Tuning an antibody Fv against a DUF488 domain protein

The antibody Fv studied here covers a stretch of helices and loops on a DUF488 domain-containing protein from Methanosarcinales. This surface mixes aliphatic and aromatic side chains with charged ones, and both the heavy chain (HC) and the light chain (LC) reach it.

Target sequence: MLKETYLAKMKQTGKENPDAAFIVVTRSAGHLLSPSWKLLNDYKDGRIDWAQYTERFRREMDCDLCRSEMKRIWDLSQTKDVYLVCFEKDGENCHRHILMGMMVERFGRQDIDRR

Starting Fv: VH: DVQLQESGPSLVKPSQTLSLTCSVTGDSIDRNEYSWIRKFPGNRLEYMGYVFFRDEIYYNPSLKSRISITRDTSKNQYYLDLNSVTTEDTATYYCANFPKFYWGQGTLVTVSA VL: DIVLTQSPATLSVTPGNSVSLSCRASQSVDEFLHWYQQKSHESPRLLIKFANVQESGIPSRFSGSGSGTDFTLSINSVETEDFGMYFCQQSDRENPTFGGGTKLEIK

Structure prediction before any mutation:
């Protein structure tokens, strides 16, 4: 099942679910499903708001490598719990929520495509 | 397993260009961030820059006029060029990747006349 | 750039005793601080990532704590194999920076 956590809670979440996979999707971790430094800094420095960040992040994720990695994570989440991990302290504004939405949108209704 | 291996000259003369290669096995360099880091005599570490997918590239401002980082995804290699070197560029040079935090073994480059 | 100040510069310890190494950042780096060990003639070895997450295969006697500007690496019951250099590194900025290091000496 595809789930979310944050880094400060990741150790405790791992103890509660020892078979889960944890995927840190922050730019500081160098993950390809992370925002570019320019996008992240534009948001952190107040040059753009969250709506603009979300739109730009979705465009950054619009690549074959990103789609392939999202599919890999989604497929893994069908056999075990998979946590997307950000370092956002508040947890309200994090690209992991955008990634969750994109993966559910793309892969959550694949049986429709077979029909 | 991911392995990183630096290669290039161990001695470079002042005012020349230092050129190094990082060869990567066990991972595709178009998927991860790859960096150059150097360690000076006296154990000071300096981050030099990175290359990442979508051609995202960064250079440390202290090096920006002299540094170039490029890649060849068909060879699974990335490169450091550092222009106009001085004896102060003598260091052990590492290539490294994220998110897995793998480092190459490092290569000592001495800049001397 | 964010300056990371490590202290002490050198720490001498009898095996079996516990130690704490300090890293202080000039600005908040949240939880984006990592700890490395580097023994002579070896590459840096990641011990702790993201302030307090132990890297796989690292002995449980190594632990990390802190957030923001003040970070600690703790080594419980130091063993002779633990001597060497210890570095902190922040990754909260596009230009990561490293601390000056702490040399851990046995005895």
């Amino acid at each position: 099942m595809l789930k979310e956590t944050y880094l400060a809670k990741m150790k405790q979440t791992g103890k509660e679910n020892p078979d889960a996979a944890f995927i840190v999707v922050t730019r500081s971790a160098g993950h390809l499903l992370s925002p570019s430094w320019k996008l992240l800094n534009d948001y952190k420095d107040g040059r753009i708001d969250w709506a603009q960040y979300t739109e730009r992040f979705r465009r950054e994720m619009d690549c074959d490598l990103c789609r392939s990695e999202m599919k890999r994570i989604w497929d893994l989440s069908q056999t075990k719990d998979v946590y997307l991990v950000c370092f956002e302290k508040d947890g309200e504004n994090c690209h992991r929520h955008i990634l969750m939405g994109m993966m559910v949108e793309r892969f959550g209704r694949q049986d429709i495509d077979r029909r | 397993d991911v392995q990183l291996q630096e290669s290039g000259p161990s001695l470079v003369k002042p005012s020349q260009t230092l050129s190094l290669t990082c060869s990567v096995t066990g991972d595709s360099i178009d998927r991860n961030e790859y960096s150059w880091i150097r360690k000076f005599p006296g154990n000071r570490l300096e981050y030099m820059g990175y290359v990442f997918f979508r051609d995202e590239i960064y250079y440390n401002p202290s090096l920006k006029s002299r540094i170039s980082i490029t890649r060849d995804t068909s060879k699974n290699q990335y490169y450091l060029d550092l222009n106009s070197v001085t004896t102060e560029d003598t260091a052990t040079y590492y290539c490294a990747n994220f998110p897995k935090f793998y480092w190459g073994q490092g290569t000592l480059v001495t800049v001397s006349a | 750039d964010i300056v990371l100040t490590q202290s002490p510069a050198t720490l001498s310890v009898t095996p079996g005793n516990s130690v704490s190494l300090s890293c202080r950042a000039s600005q908040s780096v949240d939880e984006f601080l990592h700890w490395y060990q580097q023994k002579s003639h070896e590459s840096p070895r990641l011990l702790i990532k993201f302030a307090n997450v132990q890297e796989s295969g690292i002995p449980s006697r190594f632990s990390g704590s802190g957030s923001g500007t003040d970070f600690t690496l703790s080594i419980n019951s130091v063993e002779t194999e633990d001597f060497g250099m210890y570095f902190c590194q922040q990754s909260d900025r596009e230009n990561p920076t490293f601390g000056g290091g702490t040399k851990l000496e046995i005895k």

Every structure and outcome here comes from computer prediction, and nothing has been measured in a lab. Numbering runs sequentially along each chain. Antibody residues carry HC or LC, and unlabelled residues belong to the target. Each mutant is built on the baseline, the best design so far, and compared with it.

The first mutant has tyrosine in place of HC Phe98, a CDR-H3 residue that rests on Ala29 and Gly30. Computed binding holds steady, and the change is not kept. The tyrosine only grazes Ser28, Ala29 and Gly30, so its hydroxyl seems to find no useful partner.

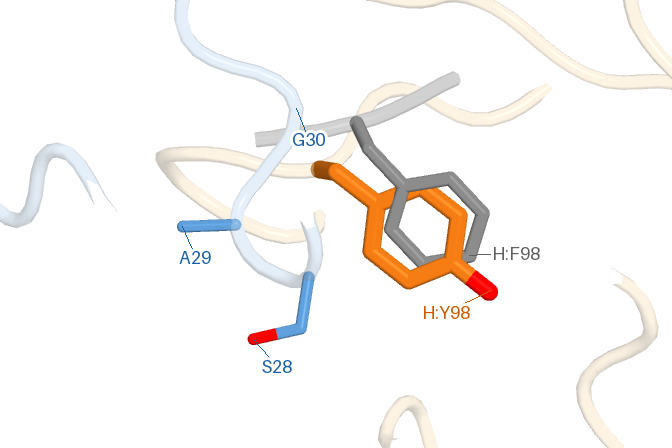
Tyrosine (orange) in place of HC Phe98 (gray), with target Ser28, Ala29 and Gly30 in blue. Here and below, any dashes link polar atoms that lie close in one sampled model; the description keeps to bonds found in a majority of the models.

Next come tryptophan in place of LC Phe32 in CDR-L1, which lies against Phe87, and methionine in place of LC Val53 in CDR-L2, which meets Met10. The prediction is level, so the baseline stands. The larger ring also reaches Leu7, Thr26 and Ser28, while methionine keeps Met10. Touching more of the target does not necessarily help.

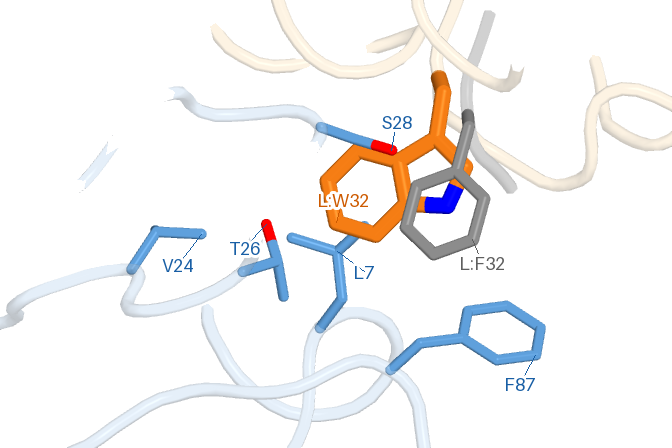
Tryptophan in place of LC Phe32, near Leu7, Thr26, Ser28 and Phe87.

Isoleucine in place of HC Arg54 in CDR-H2, the salt bridge partner of Glu60, is paired with methionine in place of LC Phe50, which contacts Leu7, Val24 and Phe87. This mutant comes out behind in the prediction. Isoleucine finds no lasting contact, and methionine merely brushes Phe87. Losing either the charge pair or the hydrophobic cover could be responsible.

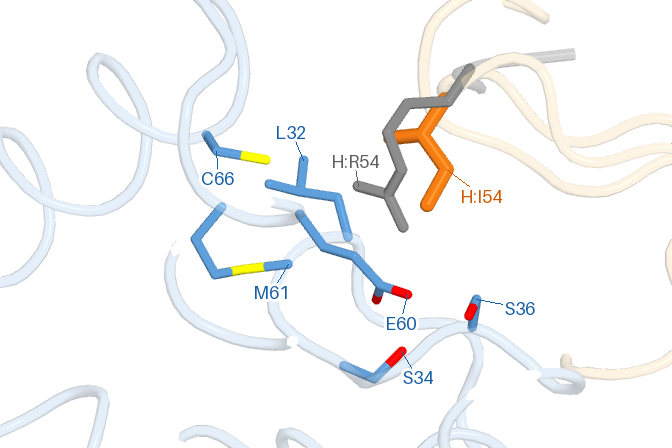
Isoleucine in place of HC Arg54, near Leu32, Glu60 and Met61.

Another mutant puts asparagine in place of the Glu60 partner HC Arg54, and threonine in place of LC Ser91 in CDR-L3, which skims Ser28 and Trp37. Computed binding goes down sharply. The complex cannot be modelled reliably, so there are no trustworthy contacts to explain the drop.

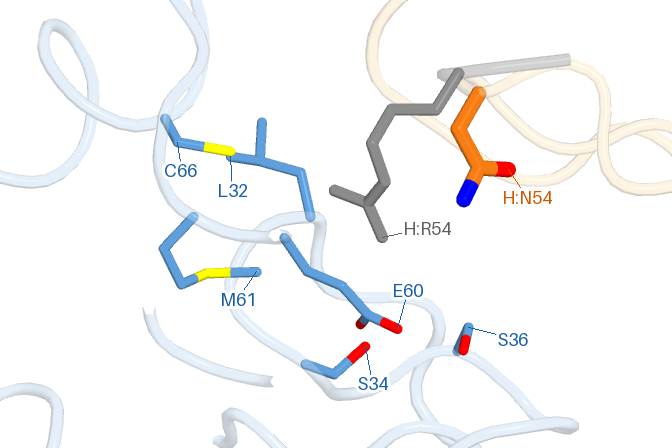
Asparagine in place of HC Arg54, near Ser34, Ser36 and Glu60.

Now glycine goes in place of LC Phe32, against Phe87, and isoleucine in place of LC Val53, against Met10. The pair comes out ahead in the prediction and becomes the baseline. Glycine hardly reaches Phe87, and isoleucine keeps Met10. Nearby, LC Glu31 meets Leu7, and LC Ser91 settles against Ser28 and hydrogen bonds to its backbone. Removing the ring may let the light chain sit better, though neither change is tested alone.

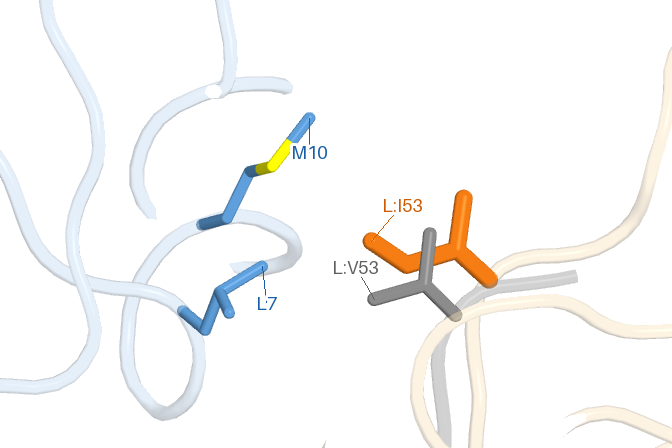
Isoleucine in place of LC Val53, near Leu7 and Met10.

In CDR-H1, glutamine in place of HC Glu33, which forms a salt bridge with Arg27, comes with tryptophan in place of HC Tyr34, which has no stable target contact. Computed binding goes up, and both changes are carried forward. Glutamine hydrogen bonds to Arg27, while tryptophan stays off the target. HC Tyr50 switches its hydrogen bond from Arg27 to Trp37, HC Asn32 bonds to the Leu32 backbone, and HC Phe52 gains His31. This rearrangement may outweigh a lost salt bridge between HC Arg31 and Glu69.

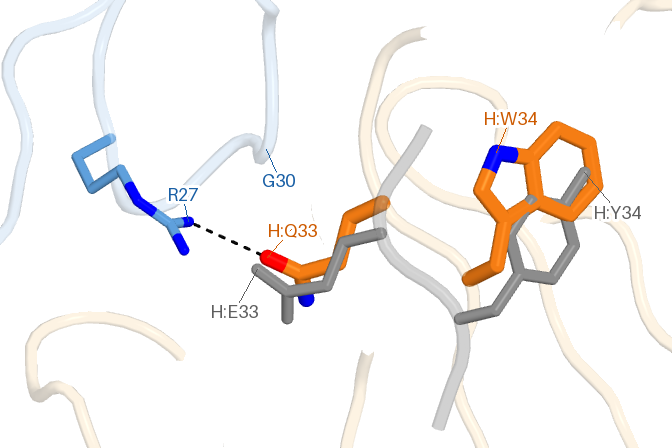
Glutamine and tryptophan in place of HC Glu33 and HC Tyr34, with Arg27 and Gly30.

The next changes are histidine in place of HC Tyr50, now bonded to Trp37, and phenylalanine in place of LC Arg93, which grazes the same residue. They come out behind in the prediction. Histidine bonds to Arg27 instead, and phenylalanine still only grazes Trp37. The lost bond to Trp37 is a plausible cost.

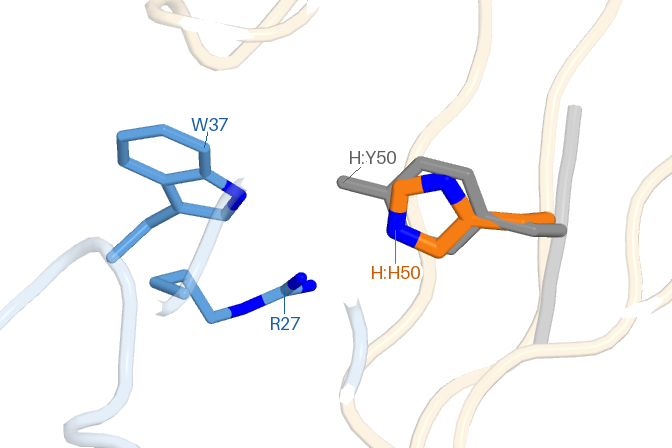
Histidine in place of HC Tyr50, near Arg27 and Trp37.

A single change puts lysine in place of LC Asp92, which at this stage lightly touches Ser28, Trp37 and Phe87. Computed binding goes up, and lysine joins the baseline. It lies against Phe87, probably because a long, positively charged side chain suits an aromatic ring better than a short acid does.

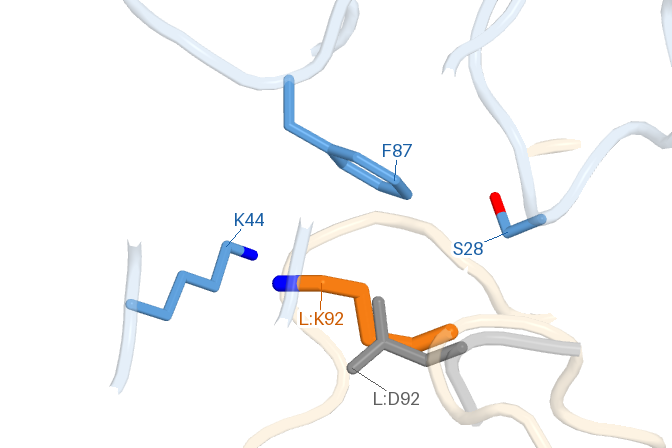
Lysine in place of LC Asp92, with Ser28, Lys44 and Phe87.

Tryptophan in place of HC Tyr50, the hydrogen bond partner of Trp37, accompanies leucine in place of HC Phe53, which covers Leu32, Cys63, Leu65 and Cys66. The prediction puts this mutant behind. Tryptophan contacts Trp37 without the bond, leucine keeps only Leu32, and HC Asn32 loses its bond to the Leu32 backbone. Leucine may be too small for this patch, although either change could contribute.

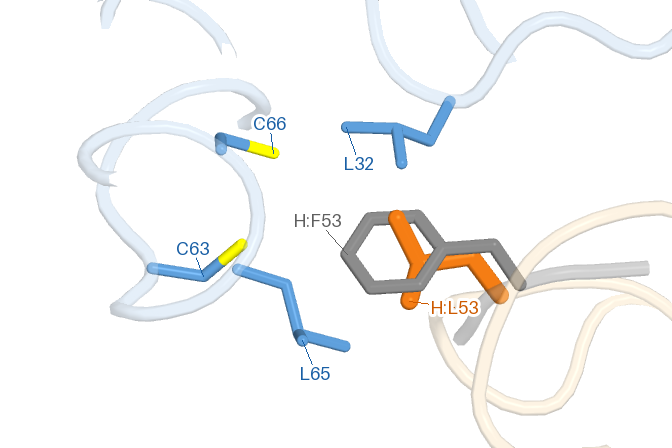
Leucine in place of HC Phe53, near Leu32, Cys63, Leu65 and Cys66.

Glutamate then returns in place of HC Gln33, which bonds to Arg27 and rests on Gly30. Computed binding goes down, so glutamine stays. The salt bridge with Arg27 reappears, but the Gly30 contact fades, HC Phe53 leaves Leu65, and HC Glu56 no longer lies against Trp37. Because this change stands alone, it shows a predicted preference for the amide, perhaps because HC Glu56 already supplies Arg27 with a countercharge.

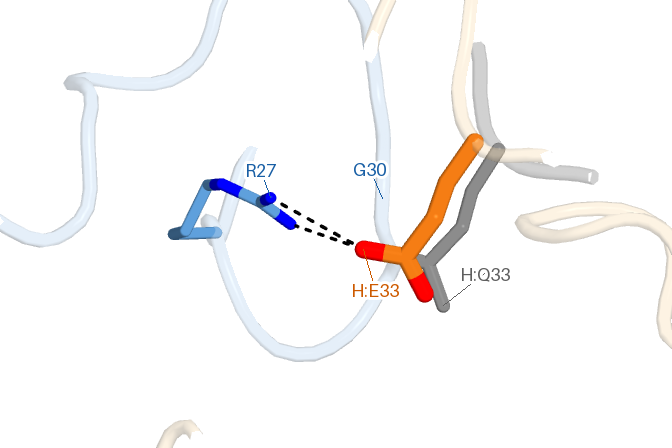
Glutamate in place of HC Gln33, near Arg27 and Gly30.

Tyrosines go in place of HC Phe98, now just skimming Ala29 and Gly30, and HC Phe101, which has no lasting contact. The prediction is a tie, and neither is kept. Both tyrosines touch the target only faintly. HC Phe52 and HC Phe53 lose some packing, and the contacts do not explain why that costs nothing.

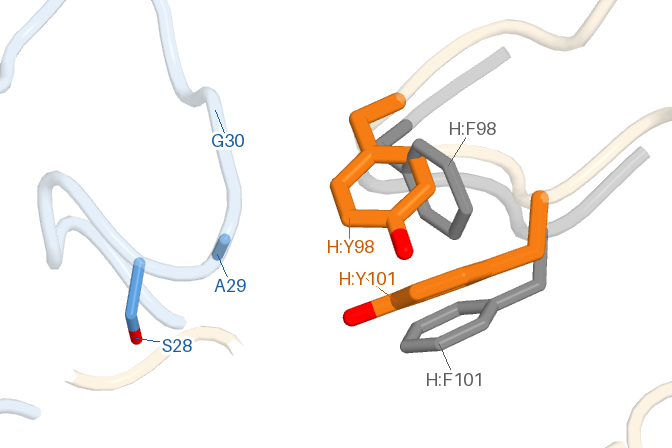
Tyrosines in place of HC Phe98 and HC Phe101, with Ser28, Ala29 and Gly30.

Isoleucine in place of LC Val29 and alanine in place of LC Gly32 alter two residues that brush Phe87. Computed binding is essentially unchanged, and the baseline stands. Alanine settles against Phe87 while isoleucine has no stable contact, suggesting that LC position 32 has room for a methyl group but little need of it.

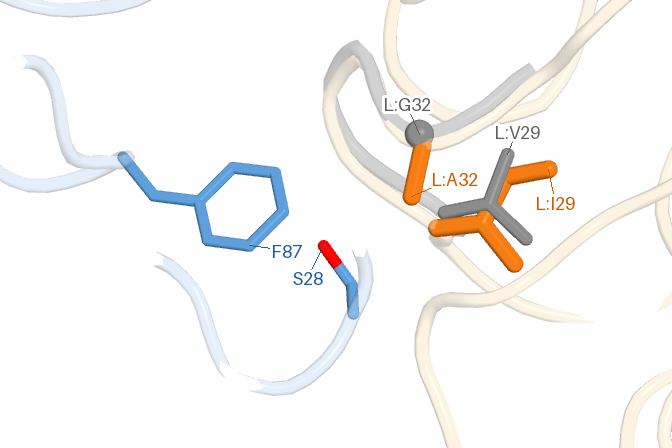
Alanine and isoleucine in place of LC Gly32 and LC Val29, with Ser28 and Phe87.

Threonine goes in place of HC Asp30, which leans on Leu65. The mutant comes out even in the prediction and is set aside. Threonine scarcely reaches Leu65, but HC Arg31 takes up that contact, possibly compensating.

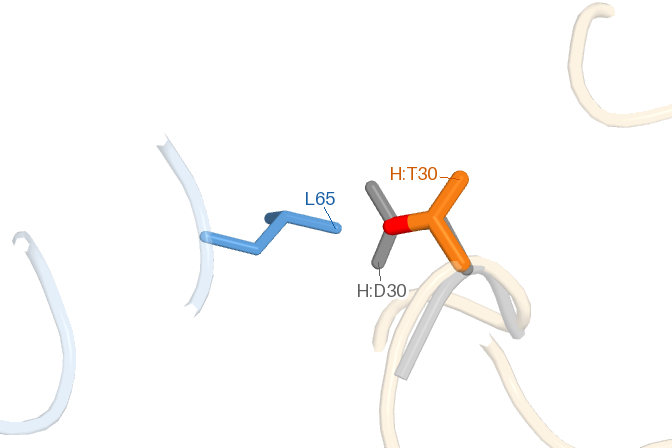
Threonine in place of HC Asp30, near Leu65.

Methionine in place of HC Arg31, which grazes Leu32 and Leu65, is combined with phenylalanine in place of HC Glu56. That glutamate forms a salt bridge with Arg27, lies against Ser36 and Trp37, and bonds to the Trp37 backbone. Computed binding goes down. Methionine sits more firmly on both leucines, but phenylalanine finds no steady partner, and HC Arg54 trades its Glu60 salt bridge for a backbone hydrogen bond. The lost polar network probably outweighs the added packing.

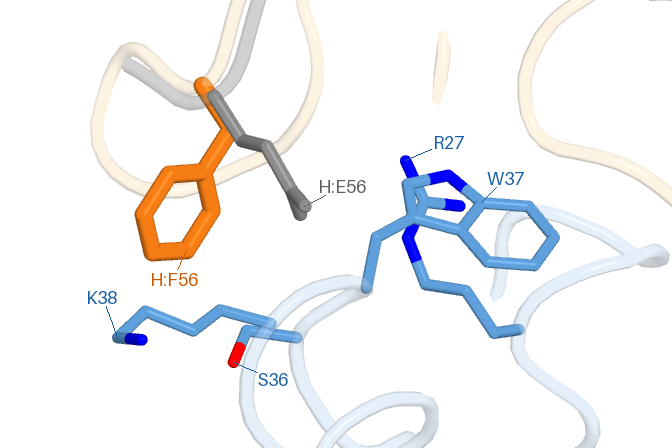
Phenylalanine in place of HC Glu56, near Arg27, Ser36 and Trp37.

Glutamates go in place of HC Asp30, against Leu65, and HC Phe52, whose ring spans Arg27, Gly30, His31 and Leu32. This mutant comes out far behind in the prediction. HC Glu30 keeps Leu65, but HC Glu52 only brushes Arg27. HC Gln33 loses its Arg27 bond, and HC Phe53 lets go of Cys63 and Leu65. The missing ring is the likelier cause, since an acid is a poor substitute for its broad nonpolar face.

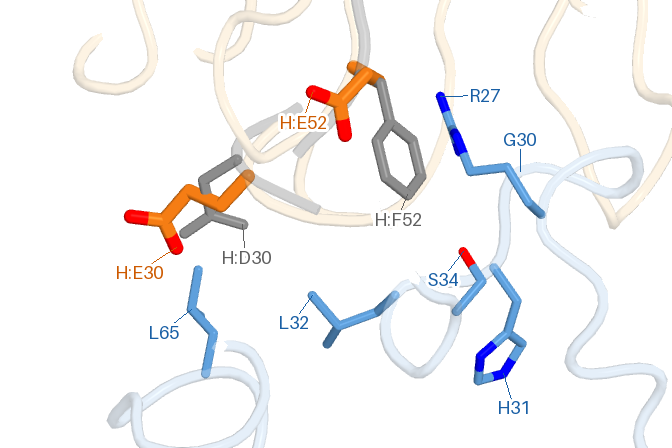
Glutamates in place of HC Phe52 and HC Asp30, with Arg27, Gly30, His31, Leu32 and Leu65.

Isoleucine in place of HC Arg31, at the edge of Leu32 and Leu65, comes with valine in place of LC Ile53, which contacts Met10 and Lys11. The prediction barely moves, and the baseline remains. Isoleucine engages both leucines and valine keeps both partners, though LC Ser91 loses its Ser28 bond. This hints that LC Gly32 matters more than LC Ile53 in their joint gain, but offsetting effects are possible here.

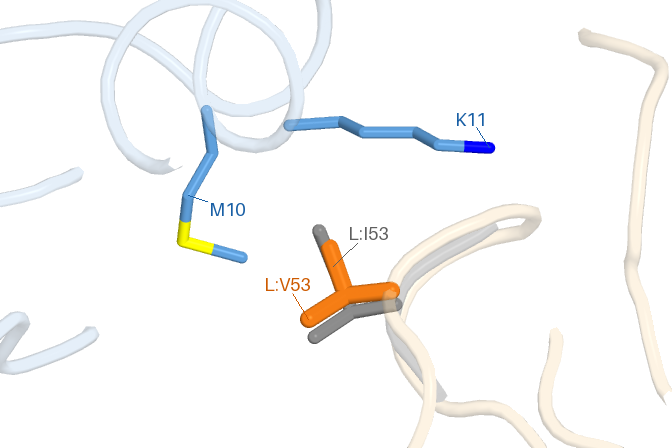
Valine in place of LC Ile53, near Met10 and Lys11.

Serine in place of LC Asp30, which rests on Phe87, is paired with leucine in place of LC Phe50, now covering Leu7, Val24 and Ala29. Computed binding goes down steeply. Serine keeps Phe87, and leucine keeps Leu7 and Val24 but not Ala29. LC Ile53 also loses Lys11, and HC Phe53 loses Cys63. Leucine may fill this site less well than a ring, but these modest losses do not fully explain so large a drop.

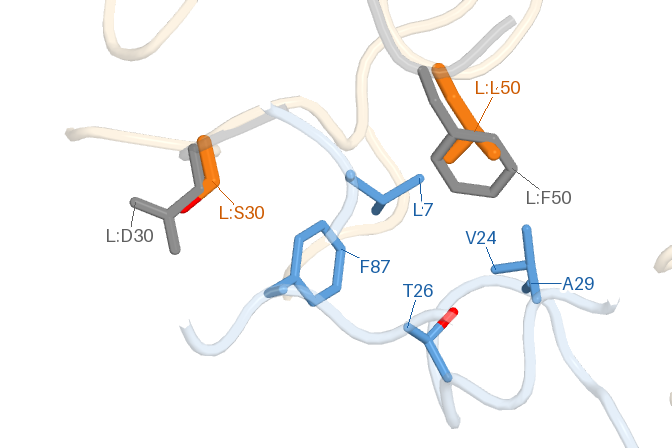
Leucine and serine in place of LC Phe50 and LC Asp30, with Leu7, Val24, Ala29 and Phe87.

Glutamine goes in place of HC Phe52, lying across Arg27, Gly30, His31 and Leu32, and phenylalanine in place of HC Pro99, which contacts Ala29 and His31. The pair comes out behind in the prediction. Glutamine merely skims Arg27, and phenylalanine keeps only His31. HC Phe53 again leaves Cys63 and Leu65, and HC Arg54 loses its salt bridge. As with glutamate, a polar side chain seems unable to replace the ring at HC position 52.

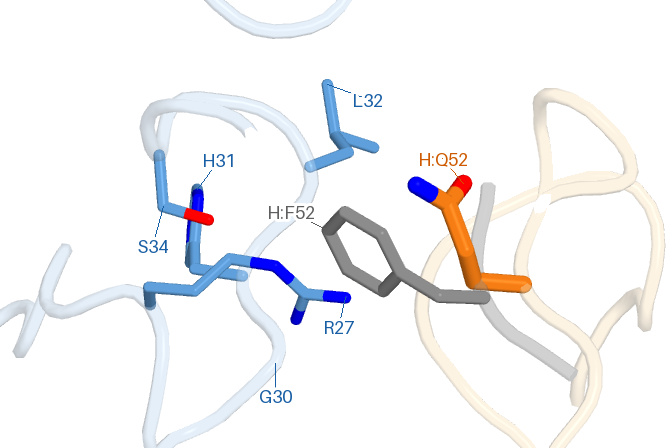
Glutamine in place of HC Phe52, near Arg27, Gly30, His31 and Leu32.

The best design carries HC Gln33, HC Trp34, LC Gly32, LC Ile53 and LC Lys92. It comes out far ahead of the starting Fv in the prediction, with a confidently modelled interface.

Final Fv: VH: DVQLQESGPSLVKPSQTLSLTCSVTGDSIDRNQWSWIRKFPGNRLEYMGYVFFRDEIYYNPSLKSRISITRDTSKNQYYLDLNSVTTEDTATYYCANFPKFYWGQGTLVTVSA VL: DIVLTQSPATLSVTPGNSVSLSCRASQSVDEGLHWYQQKSHESPRLLIKFANIQESGIPSRFSGSGSGTDFTLSINSVETEDFGMYFCQQSKRENPTFGGGTKLEIK

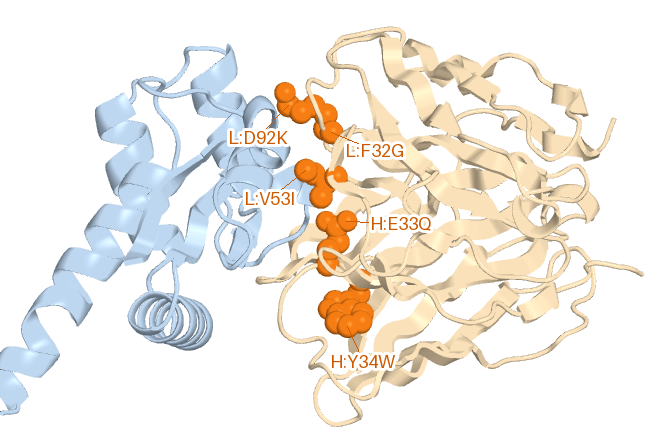
The whole final complex, with the target in pale blue, the Fv in pale orange and the side chains that differ from the start as orange spheres.

Against this target, the predictions favor aromatic rings at three sites: HC Phe52 across Arg27 and the Gly30 to Leu32 loop, HC Phe53 on Leu32, Cys63, Leu65 and Cys66, and LC Phe50 on Leu7, Val24 and Ala29. They also favor matched polar partners, with HC Arg54 for Glu60, HC Glu56 for Arg27 and HC Tyr50 for Trp37. These preferences are inferred from paired changes. The clearest evidence, from single changes, favors glutamine over glutamate at HC position 33 and lysine over aspartate at LC position 92, beside Phe87. A small residue appears to suit LC position 32, while HC positions 30, 31 and 98 and LC position 53 tolerate some variation. The predictions argue against trading those three rings for aliphatic or polar side chains, and against giving up the salt bridges of HC Arg54 and HC Glu56.